User: Which surface of bacterial pyridoxine 5'-phosphate synthase does this 75-residue minibinder cover?

Target: MTQLSVNVNKIALLRNSRGRNFPDLLAFSARFLDLGAAGITLHPRPDQRHARYDDVAALQHLCAERGRELNVEGYPAADFLEVVKSARPAQCTLVPDMPGQLTSDHGWEIERHATLLRPVIGELNDLGIRVSLFVDADYPALEWAREVGAARVELYTERFAESYGGAQAEAVFDTYRQAARRAQALGLGVNAGHDLDLHNLARFLDIPGILEVSIGHALVVECLELGMDTVLGRYLEICQS

Starting binder: GELERLQKELRRVERKMRRVQRKALRAVGAKNPNDAFKAYALLQTDMFPDLKKEYSKLDDEAYELHKKIFALKHQ

This is the structural model for those sequences.
């Protein structure tokens, strides 16, 4: 059984395109939770074009009221860390995407960043915040996630999504399956995210023991086409199997 | 023993890294002098080529020490 976390960054982006609270980020997030999502994911950036720092506190209150989890993602600069430490979400996902990067094309090289990551992760752990690290499925040194104190890794699933249905799909799937097995053998929980959708998620979850998937862009588009109730129902059926 | 020696050396290298980080942060007027990841991001650009070069050498040294310490802990 896998938990569904809805990434609401695209809803926040739309809200920020106008000078009022429309769409209402909290109202949509509450609806996702009431429809059965296990949590909400948010990636606030320093320019606050999408999610804002004060969205984090508001969503944490909502998730706490509903007994659900907030996951906050970002590069561990001081401003981001202050927001996370103040809100105390259930999970913080650290990403190597430096300020100004538009897309991520790789996960952490954890061993190269151990000096910087270890004290950050230790501080978050001391506050009771579960830390997850973004990693590529072919990353050879997953044991370093444990060494720096992370509880989970998040597998970056863009390659899986791009290969789905094609000639390389089986080889790419095996890379992800092996990565998950290696992480689990080290005592790490395994999350996954990026470009998962209603078409490819069931195949990805053939990998045993995936704890959480974070789905945003595709889910929002699917909701526009099919409606929120239908889309959440379909994702939850897949995550429950 | 050898593990304690390597750990002491790593702390020495890390102190030097923090000094370089603070120089980069001060040069851009950053308010938090201990914002290690902001400093790292600045040092990946060409804005401070001498500091970047110095930091890169220290970073490689820390990496090698981390690997040696890891290997000893998991023999």
């Amino acid at each position: 059984m896998t938990q569904l976390s809805v990434n609401v960054n695209k809803i926040a982006l739309l809200r920020n395109s106008r000078g009022r609270n429309f769409p209402d980020l909290l109202a949509f997030s509450a609806r996702f939770l009431d429809l059965g999502a296990a949590g909400i994911t948010l990636h606030p950036r320093p320019d606050q074009r999408h999610a804002r720092y004060d969205d984090v506190a508001a969503l944490q209150h909502l998730c706490a009221e509903r007994g659900r989890e907030l996951n906050v993602e970002g590069y561990p600069a001081a401003d981001f860390l202050e927001v996370v430490k103040s809100a105390r979400p259930a999970q913080c996902t650290l990403v190597p995407d430096m300020p100004g990067q538009l897309t991520s094309d790789h996960g952490w090289e954890i061993e190269r960043h151990a000096t910087l990551l270890r004290p950050v992760i230790g501080e978050l752990n001391d506050l009771g915040i579960r830390v997850s690290l973004f990693v590529d499925a072919d990353y050879p040194a997953l044991e370093w996630a444990r060494e720096v104190g992370a509880a989970r890794v998040e597998l970056y699933t863009e390659r899986f999504a791009e290969s789905y249905g094609g000639a390389q799909a089986e080889a790419v799937f095996d890379t992800y399956r092996q990565a998950a097995r290696r992480a689990q053998a080290l005592g790490l929980g395994v999350n996954a995210g990026h470009d998962l959708d209603l078409h490819n998620l069931a195949r990805f979850l053939d990998i045993p023991g995936i704890l959480e998937v974070s789905i945003g862009h595709a889910l929002v588009v699917e909701c526009l086409e099919l409606g929120m109730d239908t889309v959440l129902g379909r994702y939850l059926e897949i995550c429950q199997s | 023993g050898e593990l304690e020696r390597l750990q002491k050396e790593l702390r020495r290298v890390e102190r030097k890294m923090r000094r370089v980080q603070r120089k980069a942060l001060r040069a851009v007027g950053a308010k938090n002098p201990n914002d290690a990841f902001k400093a790292y991001a600045l040092l990946q650009t060409d804005m401070f080529p001498d500091l970047k070069k110095e930091y890169s050498k220290l970073d490689d040294e820390a990496y090698e020490l981390h690997k040696k310490i890891f290997a000893l802990k998991h023999q």

Advisor: It covers several helical stretches and neighbouring loops. These include a largely nonpolar patch around the target's Tyr75, Trp108 and Leu116, a more polar stretch with Arg112, Thr115 and Arg118, and an edge around Trp144. All structures and binding outcomes here are computed predictions, with nothing measured experimentally. Each variant is compared with the template, the best design so far.

User: Should the binder substitution H66N be avoided?

Advisor: No, it boosts predicted binding. On the binder's third helix, His66 lies against the target's Ala114 and Trp144 and hydrogen-bonds to Thr115. Asn66 gives up Ala114 and the bond to Thr115's backbone, but still bonds to Thr115, touches Trp144 and adds a hydrogen bond to Arg118. The binder's Lys73 also no longer sits near that arginine. The new bond and reduced charge repulsion may both help. This variant becomes the template.

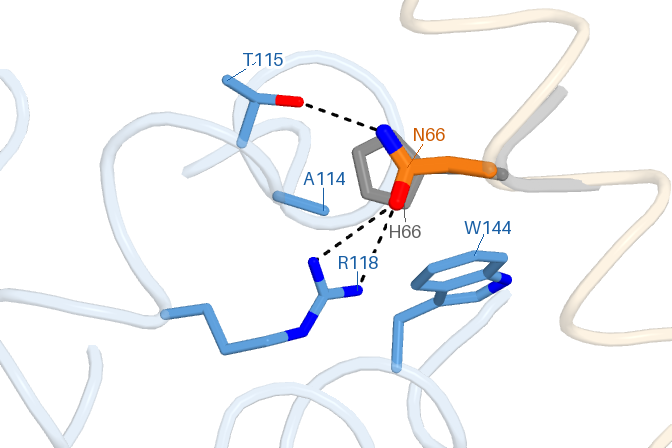
H66N with the target's Ala114, Thr115, Arg118 and Trp144; in close-ups the old side chain is gray, the new one orange and target residues blue. In every panel, a dashed line is a polar contact in that particular model; only those that persist from model to model count as bonds in the text.

User: How does Q21V look for binding?

Advisor: Unremarkable, with predicted binding about unchanged. Gln21, on the first helix, only grazes the target's Leu116, and valine makes no lasting contact. There seems little to lose here, and the template stays.

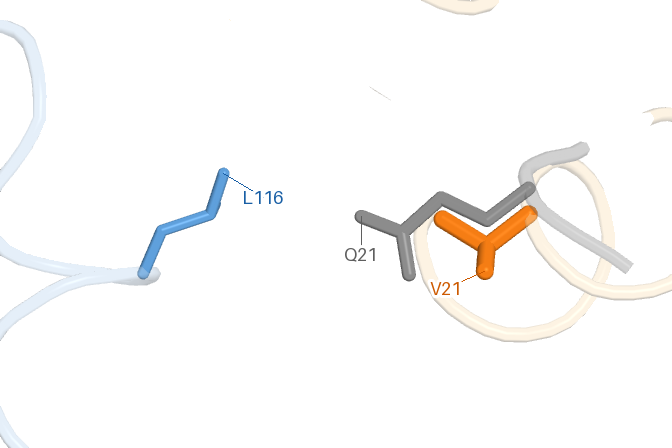
Q21V beside the target's Leu116.

User: Claim: the F37Y variant and the template bind about equally. True or false?

Advisor: False; the variant is predicted to bind worse. Phe37, on the second helix, nestles among the target's Tyr75, Pro76, Trp108, Leu116, Leu117 and Val120, while its backbone hydrogen-bonds to Tyr75. Tyrosine gains a hydrogen bond to His113 but loses Val120. This greasy pocket probably accommodates a hydroxyl poorly, so Phe37 remains.

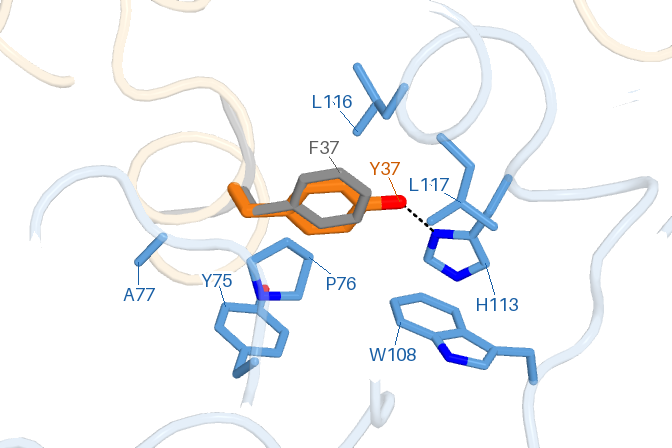
F37Y among target residues including Tyr75, Trp108, His113 and Leu116.

User: Does A36V+F37M weaken binding?

Advisor: Yes, sharply, in the prediction. Val36 touches the target's Leu116 just as alanine does, while Met37 loses Leu117 and Val120. A flexible chain may fill the pocket less well than a flat ring, though the valine could share the blame. Neither is kept.

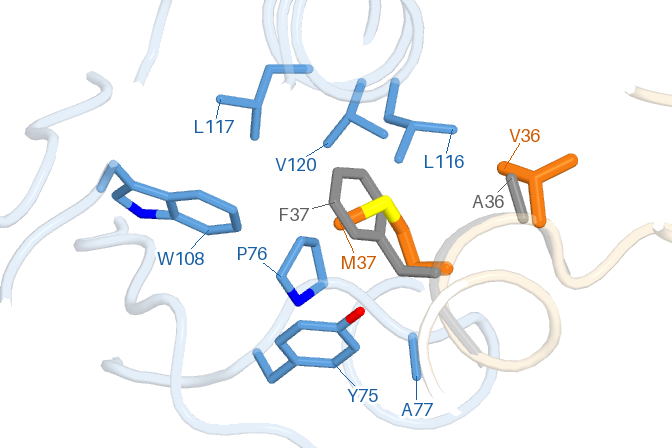
A36V+F37M near the target's Tyr75, Trp108, Leu116, Leu117 and Val120.

User: Should D35I+Y40W be avoided?

Advisor: Yes, predicted binding drops steeply. In the template, the binder's loop residue Asp35 rests on the target's Ala77 and Ala78 and hydrogen-bonds to the Ala78 backbone. Tyr40, on the second helix, covers Met98, His113 and Leu116. The variant has no reliable placement on the target, so its contacts are unknown. Isoleucine's side chain cannot hydrogen-bond and tryptophan is bulkier, but this pair cannot separate those effects.

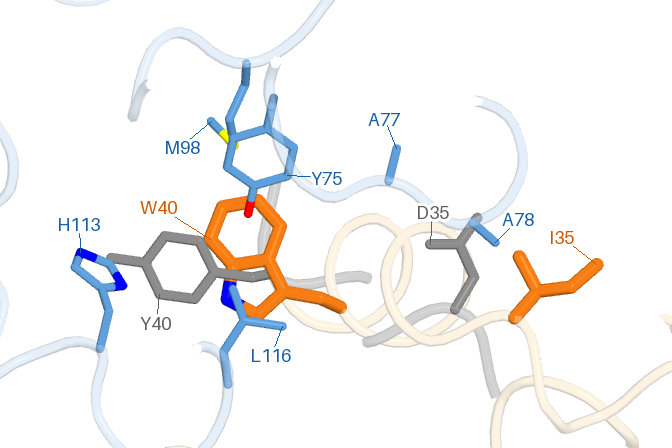
D35I+Y40W with the target's Ala77, Ala78, Met98, His113 and Leu116.

User: How does F37V+Y63F look for binding?

Advisor: Very poor; modelled binding deteriorates greatly, again with no trustworthy bound arrangement. Valine is probably too short for the pocket Phe37 fills. Tyr63, on the third helix, lies against the target's Glu111 and Arg112, and losing its hydroxyl could also matter. The template keeps both originals.

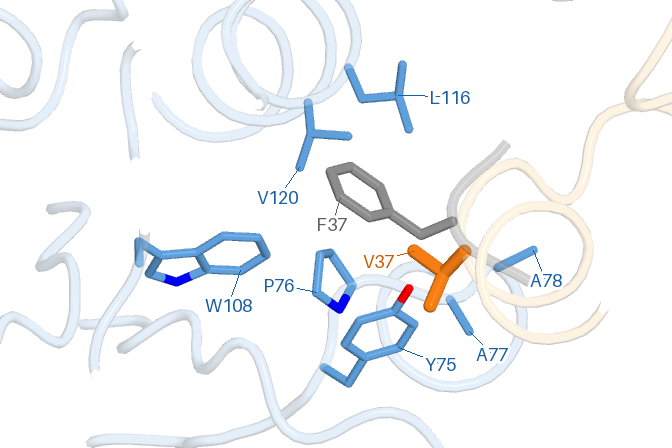
F37V, overlaid on the template's pose, near the target's Tyr75, Trp108, Leu116 and Val120.

User: Claim: the L10Y variant and the template bind about equally. True or false?

Advisor: False; predicted binding is weaker. Leu10, on the first helix, just brushes the target's Thr115. Tyrosine leans on that threonine and hydrogen-bonds to both it and Arg118. However, the binder's Glu14 loses its hydrogen bond to Thr115, and Lys73 its salt bridge to the target's Glu147. The new bonds apparently fail to repay those losses, so Leu10 stays.

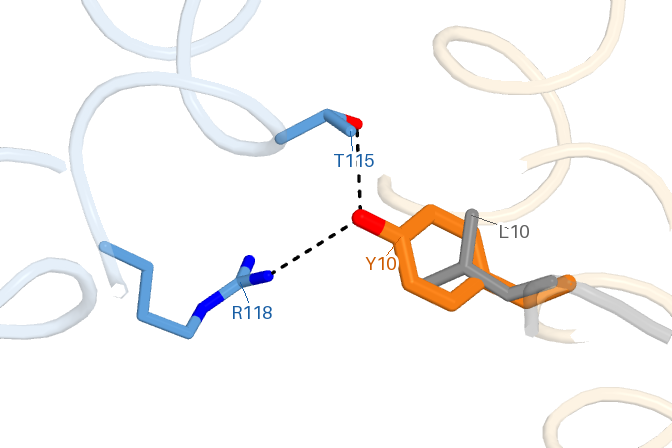
L10Y with the target's Thr115 and Arg118.

User: Does D35N weaken binding?

Advisor: Yes, the predicted loss is large. Asn35 preserves aspartate's contacts with the target's Ala77 and Ala78, including the hydrogen bond, and only the binder's Asn32 slips off Ala78. That hardly explains so big a drop. Aspartate's negative charge may strengthen the bond or steady the loop leading into the second helix. Asp35 is retained.

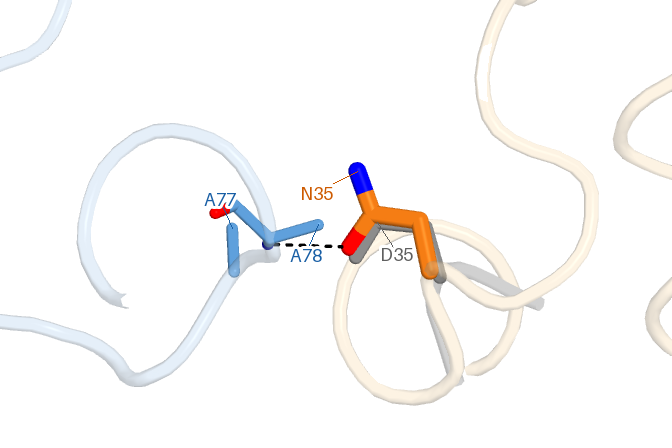
D35N beside the target's Ala77 and Ala78.

User: Should A30Y be avoided?

Advisor: Yes, computed binding drops. Neither alanine nor tyrosine at this binder loop position holds a contact with the target, but nearby Asn32 loses its contact with the target's Ala78. The large ring may disturb the loop indirectly, and it is not adopted.

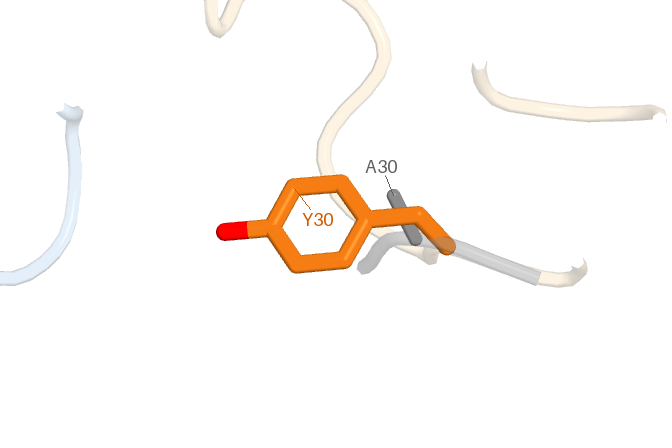
A30Y, with no target residue near enough to draw.

User: How does N66G look for binding?

Advisor: Poor; predicted binding falls a long way. Glycine loses Asn66's hydrogen bonds to the target's Thr115 and Arg118 and scarcely reaches Trp144. It also tends to loosen helices, which may add to the cost. Asn66 stays.

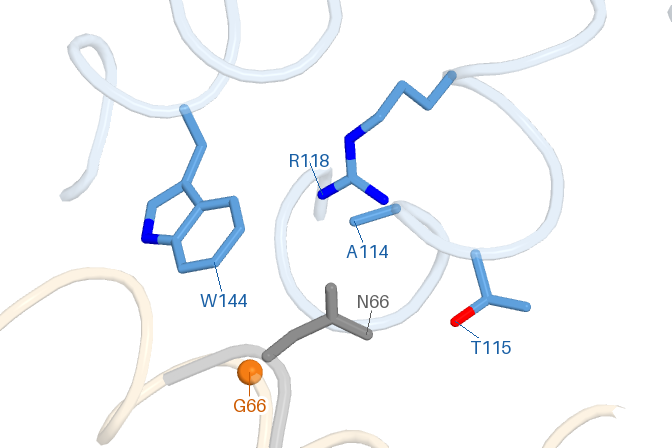
N66G with the target's Ala114, Thr115, Arg118 and Trp144.

User: Claim: the D59S variant and the template bind about equally. True or false?

Advisor: True, about equally in the prediction. Asp59, on the third helix, forms a salt bridge with the target's Arg112, which serine only skims. The binder's Asp60 also pairs with that arginine, perhaps making the first bridge dispensable. With no clear gain, the template is unchanged.

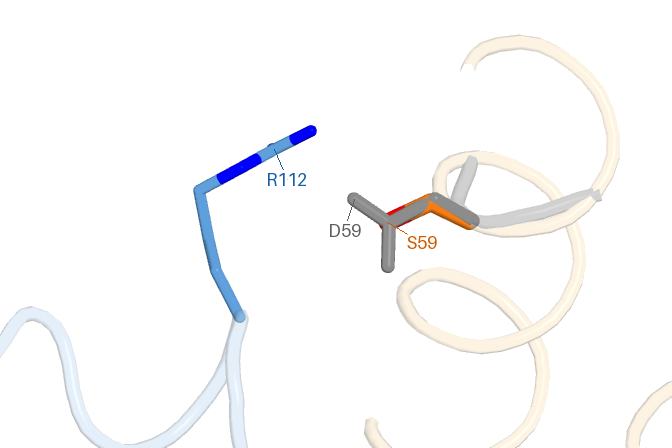
D59S beside the target's Arg112.

User: Does D35R weaken binding?

Advisor: Yes, predicted binding is far weaker, and the binder has no dependable docked position. A long, positive side chain replaces the short, negative one beside the target's Ala77 and Ala78. As with asparagine, losing the carboxylate is a plausible cause, here perhaps compounded by bulk. Arginine is dropped.

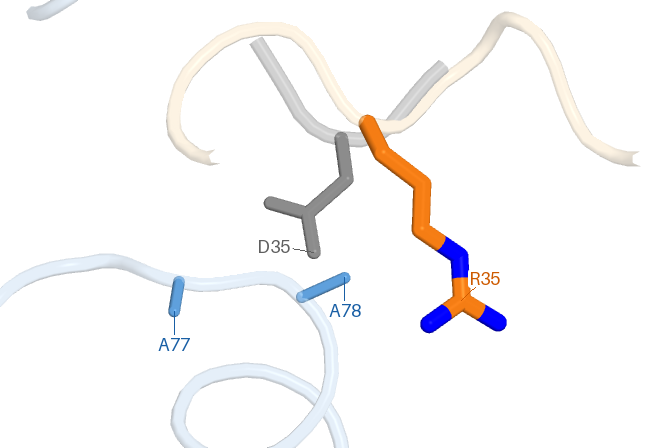
D35R near the target's Ala77 and Ala78.

User: Should F37M+F70I be avoided?

Advisor: Yes, modelled binding declines heavily. Met37 this time misses the target's Trp108 and Val120. On the third helix, Phe70 spans the target's Glu143, Trp144 and Glu147, whereas isoleucine loses Glu143. The binder's Tyr40 gains a hydrogen bond to His113, apparently too little compensation. Either lost ring could be responsible, and both phenylalanines stay.

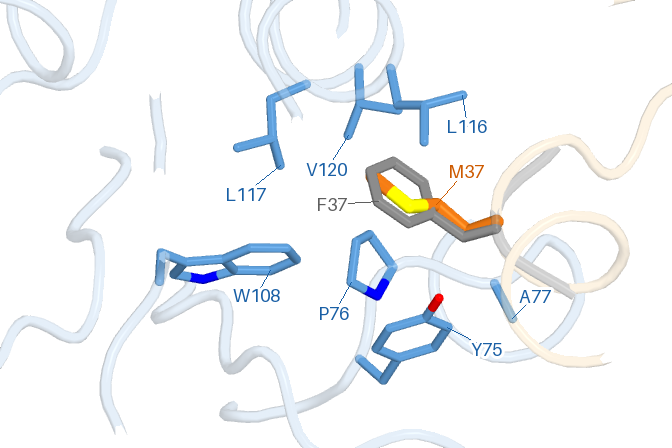
F37M among target residues including Tyr75, Trp108, Leu117 and Val120.

User: How does N32Y+K38G look for binding?

Advisor: Promising: predicted binding improves. In the binder's loop, Asn32 touches only the target's Ala78, while tyrosine extends across Ala78, Asp79 and Glu82. On the second helix, Lys38 grazes Tyr75, and glycine lightly meets Tyr75 and Ala77. The ring's wider coverage could help, as could removing the long lysine, but neither is tested alone. Both enter the template.

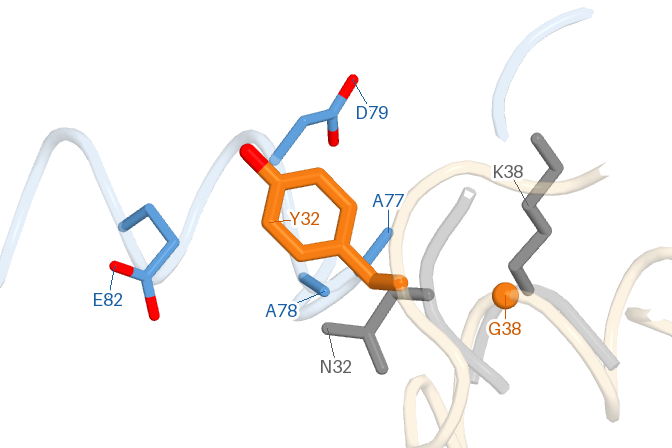
N32Y+K38G with the target's Ala77, Ala78, Asp79 and Glu82.

User: Claim: the D35I variant and the new template bind about equally. True or false?

Advisor: False; the variant is predicted to bind far worse and has no credible placement. Isoleucine cannot reproduce aspartate's hydrogen bond to the target's Ala78 backbone. On this template it does the damage alone, so the earlier D35I+Y40W result says little about tryptophan. Asp35 remains.

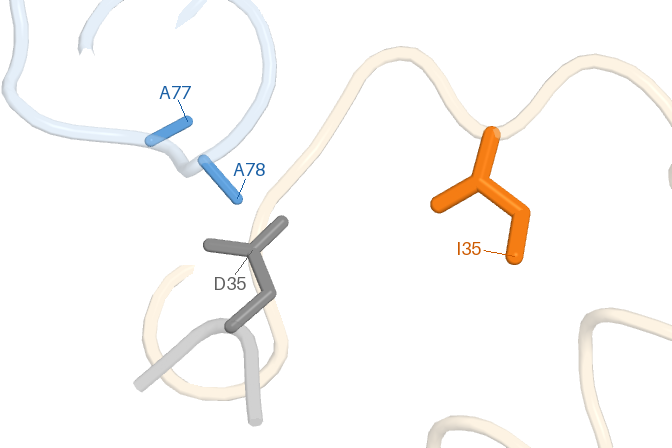
D35I, overlaid on the template's pose, beside the target's Ala77 and Ala78.

User: Does D35G+N66S weaken binding?

Advisor: Yes, severely in the prediction, leaving the bound arrangement uncertain. Glycine removes the carboxylate beside the target's Ala78, and serine may be too short to link Thr115 and Arg118 as asparagine does. Their separate costs are unknown, and neither is carried forward.

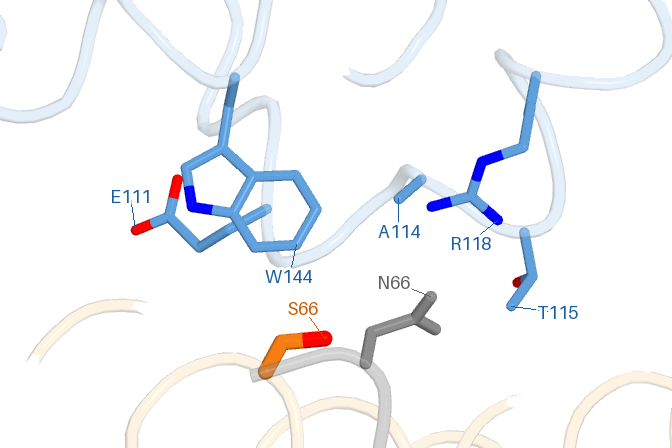
N66S near the target's Glu111, Ala114, Thr115, Arg118 and Trp144.

User: Which design is best overall?

Advisor: The one carrying N32Y+K38G+H66N. Its predicted binding is far better than the starting binder's, and its interface is modelled with confidence.

Final binder: GELERLQKELRRVERKMRRVQRKALRAVGAKYPNDAFGAYALLQTDMFPDLKKEYSKLDDEAYELNKKIFALKHQ

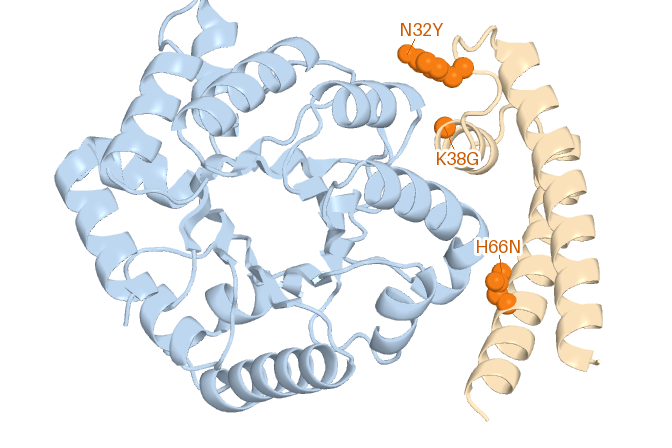
The whole final complex, with the target pale blue, the binder pale orange and the side chains from N32Y+K38G+H66N as orange spheres.

User: What does this target want from a binder?

Advisor: The predictions favor a nonpolar aromatic ring at binder position 37, with phenylalanine filling the pocket between the target's Tyr75, Trp108, Leu116 and Val120. They favor aspartate at 35, bonded to the Ala78 backbone, and asparagine at 66, bridging Thr115 and Arg118. Tyr32 and Gly38 are favored as a pair.

Around these, the binder's Tyr40, Tyr63 and Phe70 provide further packing, Glu14 bonds to the target's Thr115, Asp60 pairs with Arg112, and Lys73 with Glu147, although their individual contributions are not isolated. Positions 21 and 59 tolerate the substitutions tried.

The predictions argue against replacing Asp35, even with asparagine, adding a hydroxyl at 37, or stripping 66 down to glycine. Smaller residues at 37 also fare badly, though only ever alongside a second substitution. Tyrosine at 10 or 30 is disfavored too, probably because it unsettles contacts the binder already makes.